# Mutating an antibody against tRNA 2-thiouridine synthesizing protein A

On one face of tRNA 2-thiouridine synthesizing protein A from Hyphomicrobiales, a helix displays leucines beside positively charged arginines and a lysine, with a glutamate near its end. This partly oily, partly charged surface was covered by a designed antibody Fv, which a script then mutated, always working from the current lead. Every structure and every verdict on binding here was computed from a model of the interface, not measured.

Target sequence: MAVKRRMAALLPVAGQGAYDTGMKTIPLDLRGLKCPLPVLRVRKALGEAAAGSLLVVECTDPLTSIDLPNLIRETGDAIESRPGEGPVLVFHIRKTASADPREPTP

Starting antibody: VH: QVQLKESGPGLVQPSQTLSLTCTVSGFSLTDYKVNWVRQATGRGLEWMGGVNVKGYANYNSALKSRLTITRDTSKSQVFLKMHSLQSEDTATYYCAREESDGWLNSFGMDAWGQGTTVTVSS VL: DIQMTQSPASLSASLGETVTIECRASEDIDNELAWYQQKPGKSPQLLIYNADNLATGVPSRFSGSGSGTQYSLKINSLQSEDVASYFCQHDIPFPYTFGGGTKLELK

Antibody residues carry H: for the heavy chain or L: for the light chain, and target residues have no prefix. Numbering is sequential along each chain.

## H:G102P

H:G102, in CDR-H3, only grazed E48. The predicted effect of proline here was weaker binding, so the starting design remained the current lead. The mutant could not be placed reliably on the target. Proline may have ruled out a loop shape that glycine allowed.

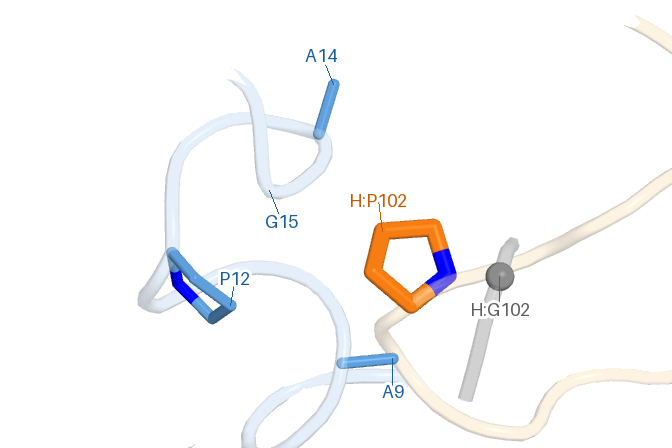
H:G102P laid onto the earlier pose near A9, P12, A14 and G15, with the old residue gray, the new one orange and the target blue. In every panel, a dashed line is a polar contact in that particular model; a bond that most other predictions lack is treated as absent in the text.

## H:G55Y, L:D30V and L:N50P

H:G55 in CDR-H2 brushed P104, L:D30 in CDR-L1 lay against L37 and formed a salt bridge with R41, and L:N50 in CDR-L2 had no lasting contact. The prediction for the trio was a severe impairment, with no dependable pose. Losing the salt bridge was a plausible cause, though the mutations were not separated.

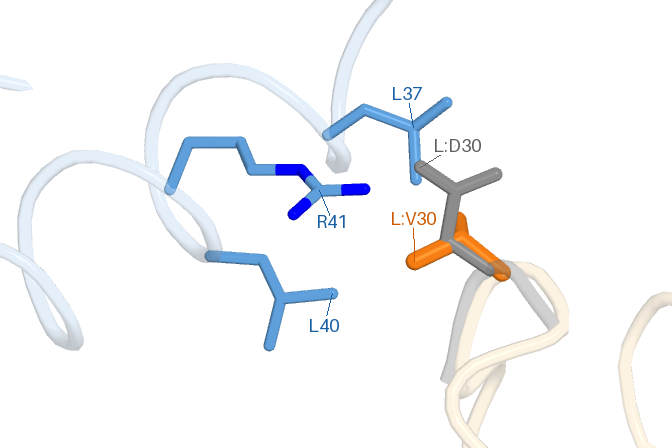
L:D30V laid onto the earlier pose beside L37, L40 and R41.

## H:Y56I

The CDR-H2 tyrosine H:Y56 spread across A49, A50, E103 and P104. Changing it to isoleucine was predicted to help binding greatly, and this mutant became the current lead.

Isoleucine touched only A50, and the antibody shifted. H:N58 settled against G47, H:F107 against R5 and L:I2 against L40, while L:I92 left K44. The smaller hydrophobic side chain probably let the rest of the interface seat better.

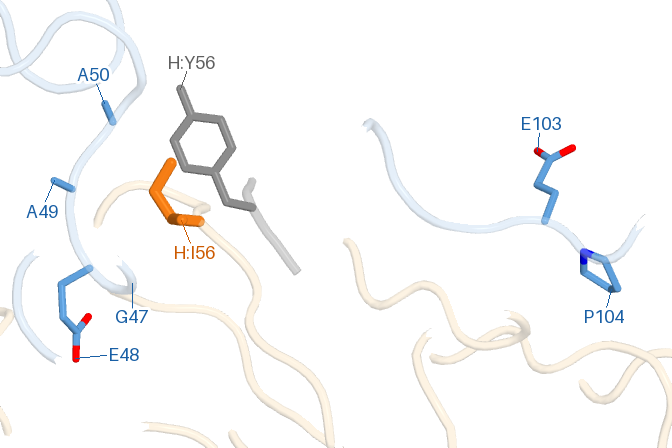
H:Y56I with G47, E48, A49, A50, E103 and P104.

## H:N105Q, H:F107E and L:I92F

H:N105 and H:F107 in CDR-H3 both rested on R5, while L:I92 in CDR-L3 met L40 and R41. With these mutations in place, the modelled antibody bound far more loosely, and they were dropped.

Glutamine kept R5, but glutamate found no steady partner. Phenylalanine added L37 and a backbone hydrogen bond to K44, yet L:P93 lost R43 and K44, and L:I2 lost L40. The ring may have gained its contacts by displacing its neighbors.

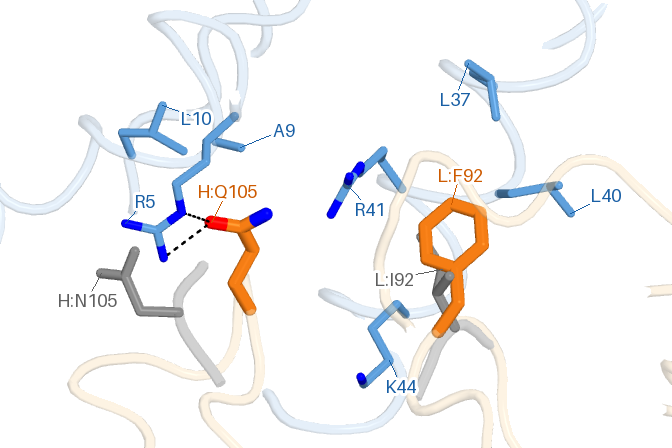
L:I92F and H:N105Q near R5, L37, L40, R41 and K44, with the old antibody laid onto the new pose.

## L:I29W

L:I29 in CDR-L1 made only glancing contact with L37. With tryptophan there, recognition of the target was expected to deteriorate sharply. No trustworthy pose emerged. The isoleucine may have supported its own loop, in a space too small for tryptophan.

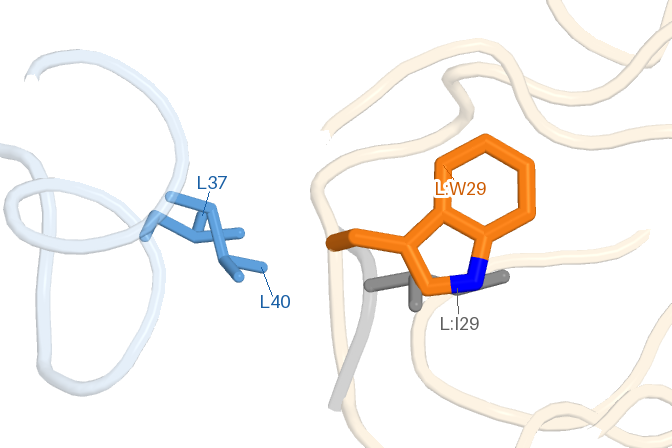
L:I29W beside L37 and L40.

## L:D30M

This mutation replaced the aspartate that touched L37 and paired with R41. In the mutant, the computed interaction was greatly weakened, and its pose was uncertain. Methionine, like valine earlier, could in principle pack against leucine but offered arginine no negative charge, suggesting that the salt bridge was what mattered.

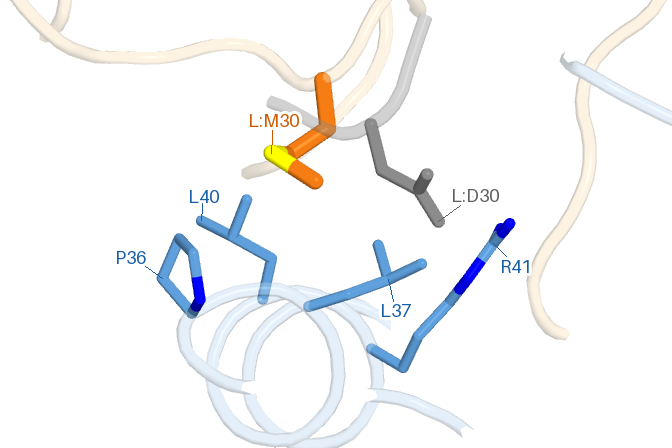
L:D30M with P36, L37, L40 and R41.

## L:E32K

L:E32, also in CDR-L1, leaned on R41 and formed salt bridges with both R5 and R41. Reversing its charge was predicted to give much weaker binding. There was no reliable pose to inspect, but lysine would presumably have been repelled by the arginines that glutamate attracted.

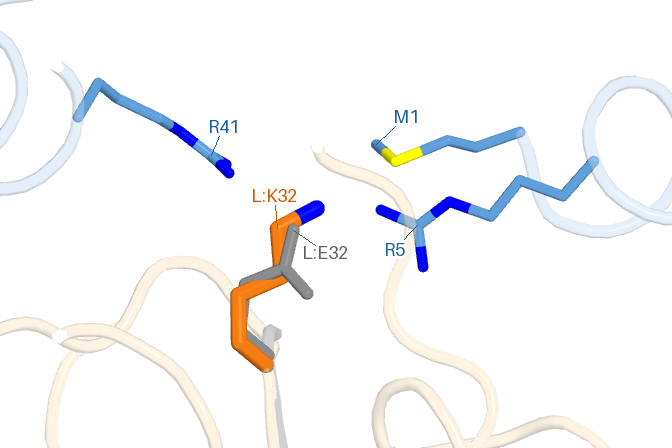
L:E32K laid onto the earlier pose near M1, R5 and R41.

## H:N58E

H:N58 in CDR-H2 sat against G47 and hydrogen-bonded to its backbone. The computed verdict on glutamate was a large impairment, with the pose unresolved. Asparagine can donate a hydrogen bond to a backbone carbonyl and charged glutamate cannot, which may explain the loss. Nearby E48 could have added repulsion.

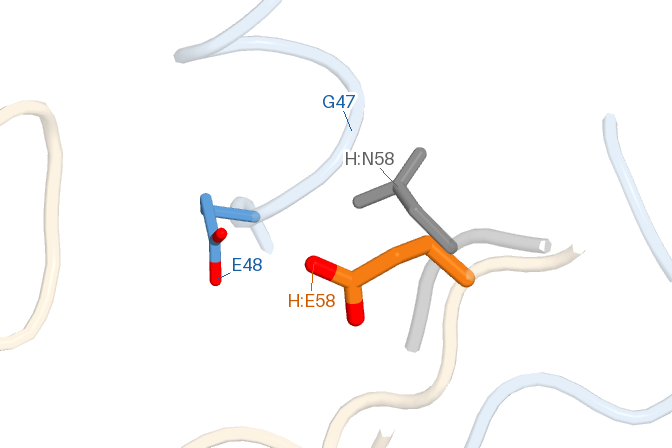
H:N58E beside G47 and E48.

## H:K54E, H:S100T and H:W103P

H:K54 in CDR-H2 skimmed Y19 and D20. In CDR-H3, H:S100 had no steady partner, while H:W103 covered I26, A45, E48 and A49. Together the mutations helped predicted binding, and all three joined H:Y56I in the current lead.

H:E54 formed a salt bridge with K24, threonine stayed off the target, and proline kept A45 and E48. The pose moved, bringing H:L104 onto K44 and A45 and L:N50 onto K4, while L:P93 lost K44. Both the new charge pair and a more compact loop could have contributed.

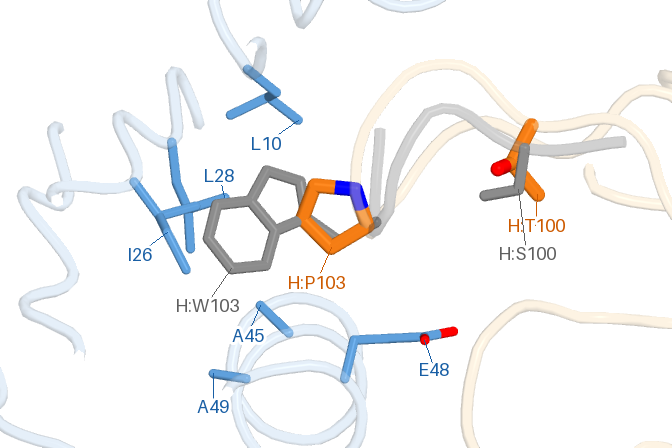
H:W103P and H:S100T with I26, L28, A45, E48 and A49.

## H:G55R

H:G55 lay just within reach of P104. With arginine in its place, the antibody was predicted to bind about as before, so the current lead stood. Arginine also merely brushed P104, although H:I56 picked up E48. The long side chain apparently found little to engage.

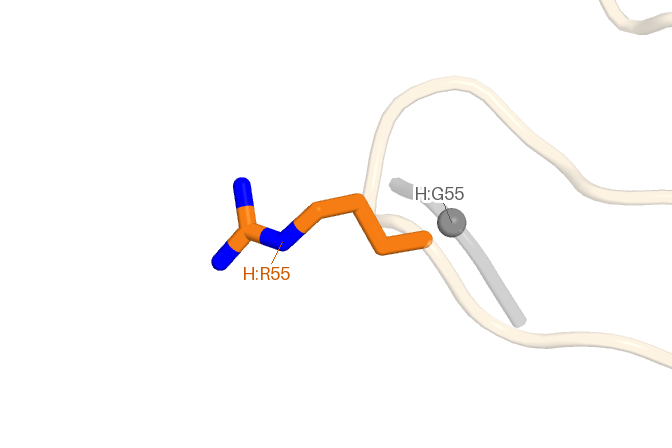
H:G55R, with no target residue close enough to draw.

## H:N58Y, H:G102M and H:P103R

H:N58 held the G47 backbone, H:G102 grazed L10, and H:P103 rested on A45 and E48. With all three replaced, recognition was expected to deteriorate badly.

In a shifted pose, tyrosine lay on E48 without the G47 hydrogen bond, and methionine brushed L28. Arginine hydrogen-bonded to the backbones of D29 and R31, its own backbone bonded to R41, and L:Y96 bonded to K44. However, H:L104 left R41, L:D28 left L37, and the salt bridge from L:D30 to R41 broke. The new bonds seemingly could not repay those losses.

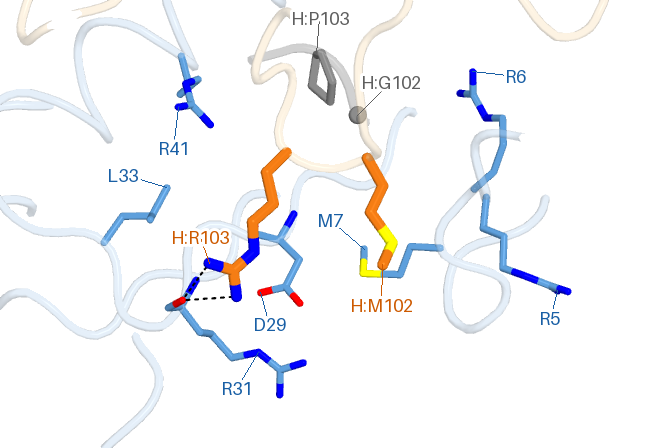
H:P103R and H:G102M near D29, R31 and R41, with the old antibody laid onto the new pose.

## H:N105Y, L:Y49I and L:I92Y

H:N105 lightly touched V3, R5 and A8, the framework residue L:Y49 had no stable contact, and L:I92 sat against L40. In this mutant, the modelled interaction was much weakened.

The contacts did not readily explain why. H:Y105 reached R41, L:Y92 added hydrogen bonds to R41 and the L37 backbone, and L:I49 stayed clear. Elsewhere, L:N50 lost K4 and L:Y96 lost K44. An aromatic replacement for L:I92 had again accompanied a poor prediction, though never on its own.

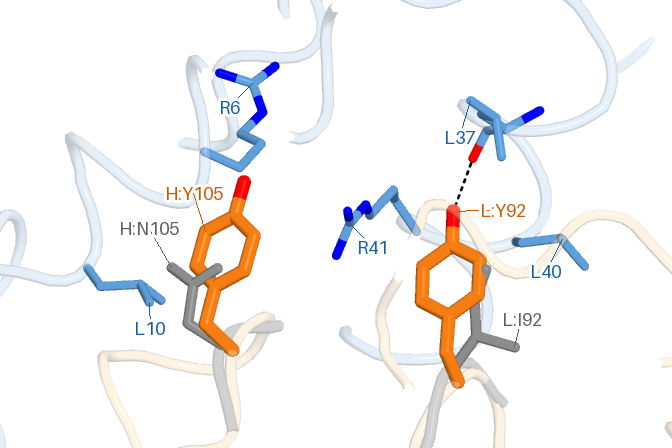
L:I92Y and H:N105Y near L37, L40 and R41, with the old antibody laid onto the new pose.

## L:P93V

L:P93 in CDR-L3 rested against L40. The predicted effect of valine was stronger binding, and the mutation was carried into the current lead. Valine kept L40 and also reached R43, with no contact changes elsewhere. Its branched side chain probably fitted against both the leucine and the hydrocarbon stem of the arginine.

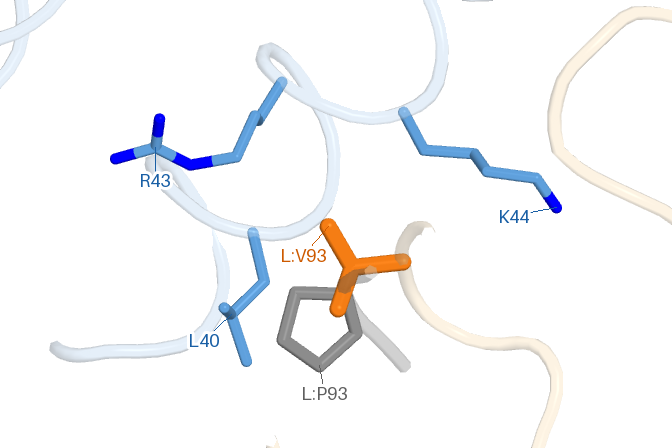
L:P93V with L40, R43 and K44.

## H:T100Y, H:L104E and L:T56E

H:L104 in CDR-H3 nestled among L28, R41, K44 and A45, whereas H:T100 and the CDR-L2 residue L:T56 had no regular partners. For predicted binding the combination was a wash, and it was not kept.

As the pose shifted, H:E104 traded the leucine's packing for a hydrogen bond to the D29 backbone. H:Y100 met E48, H:P103 exchanged E48 for L28, and L:E56 remained free. Gains and losses may simply have cancelled.

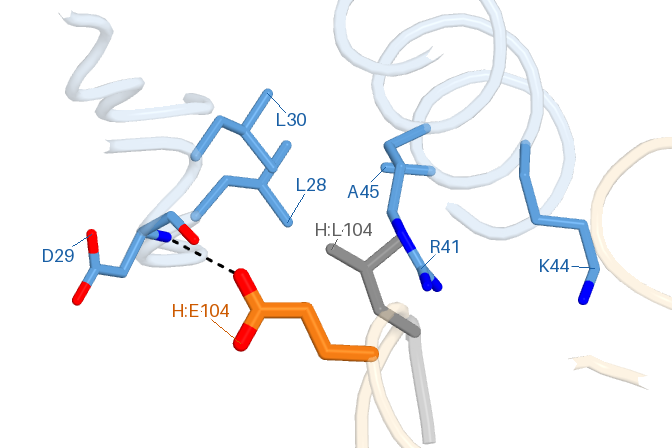
H:L104E with L28, D29, R41, K44 and A45.

## H:K33D, H:L104P and L:N53W

H:K33 in CDR-H1 paired with E48 but sat near the like-charged K44. H:L104 contacted L28, R41, K44 and A45, and L:N53 in CDR-L2 had no steady contact. The combined change hurt predicted binding and was set aside.

Neither aspartate nor tryptophan engaged the target, and proline only grazed K4. In the altered pose, H:N52 lost its hydrogen bond to E48, and H:P103 lost I26 and A45. Giving up both the hold on E48 and the CDR-H3 packing probably outweighed any relief from repulsion.

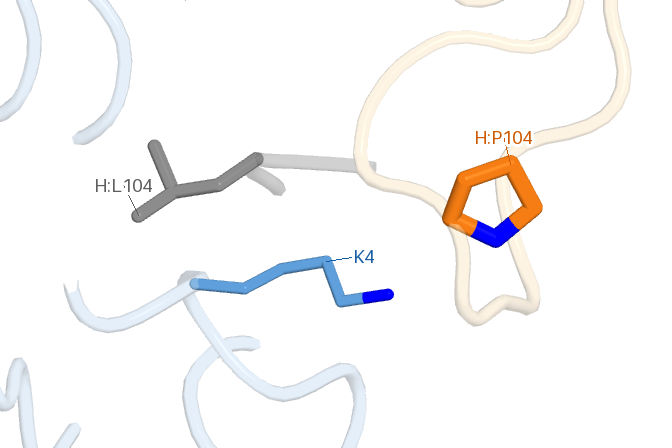
H:L104P near K4, with the old antibody laid onto the new pose.

## H:F107Y

H:F107 by now made only faint contact with R5 and R6. In the tyrosine mutant, the predicted interaction was essentially preserved, and the current lead was unchanged. Tyrosine made no lasting contact, suggesting that its added hydroxyl had nothing to bind.

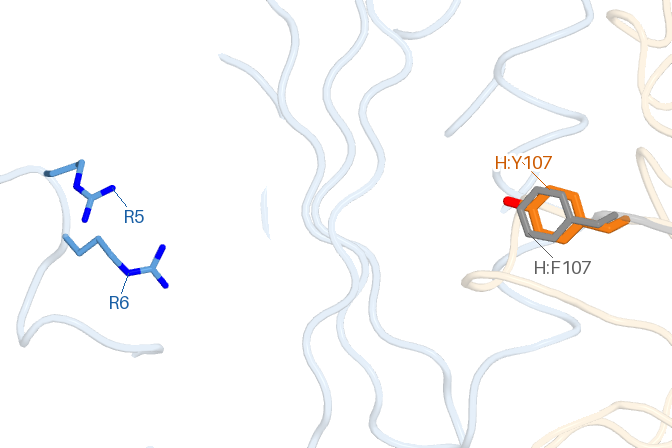
H:F107Y near R5 and R6.

## The resulting antibody

The best design carried H:K54E, H:Y56I, H:S100T, H:W103P and L:P93V. Its predicted binding was far better than that of the starting antibody, and its interface was modelled with confidence.

Final antibody: VH: QVQLKESGPGLVQPSQTLSLTCTVSGFSLTDYKVNWVRQATGRGLEWMGGVNVEGIANYNSALKSRLTITRDTSKSQVFLKMHSLQSEDTATYYCAREETDGPLNSFGMDAWGQGTTVTVSS VL: DIQMTQSPASLSASLGETVTIECRASEDIDNELAWYQQKPGKSPQLLIYNADNLATGVPSRFSGSGSGTQYSLKINSLQSEDVASYFCQHDIVFPYTFGGGTKLELK

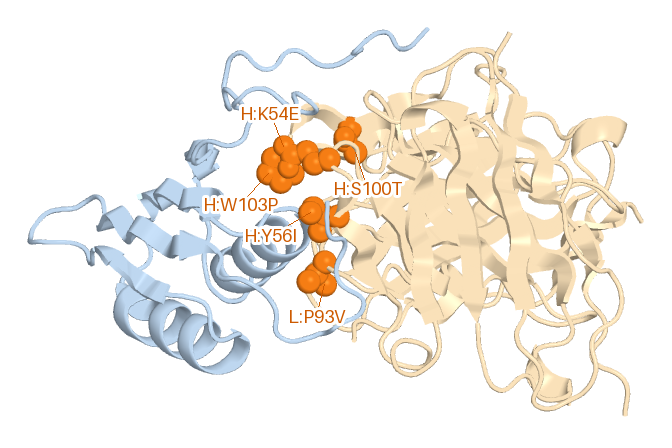
The final complex, with the target pale blue, the antibody pale orange and the mutated side chains as orange spheres.

## What this target wants from a binder

The predictions favored acidic side chains facing the target's positive charges, above all L:D30 and L:E32 around R41. H:E54 added a similar pairing with K24, though its benefit was never isolated. At the end of the helix, the favored designs kept hydrogen-bond donors: H:N58 for the G47 backbone, and H:N52 and the positively charged H:K33 for E48.

For packing, the predictions preferred modest hydrophobic side chains, most clearly H:I56 on A50 and L:V93 on L40 and R43. L:I92, L:F94, H:P103 and H:L104 covered much of the remaining helix, although H:L104 was replaceable in one combination.

They argued against removing or reversing the CDR-L1 charges facing R41, and against tryptophan at L:I29, glutamate at H:N58 and proline at H:G102. Aromatic replacements for L:I92 were also suspect, on less direct evidence. Extra contacts at a mutated residue were a poor guide to predicted binding when established ones were lost elsewhere.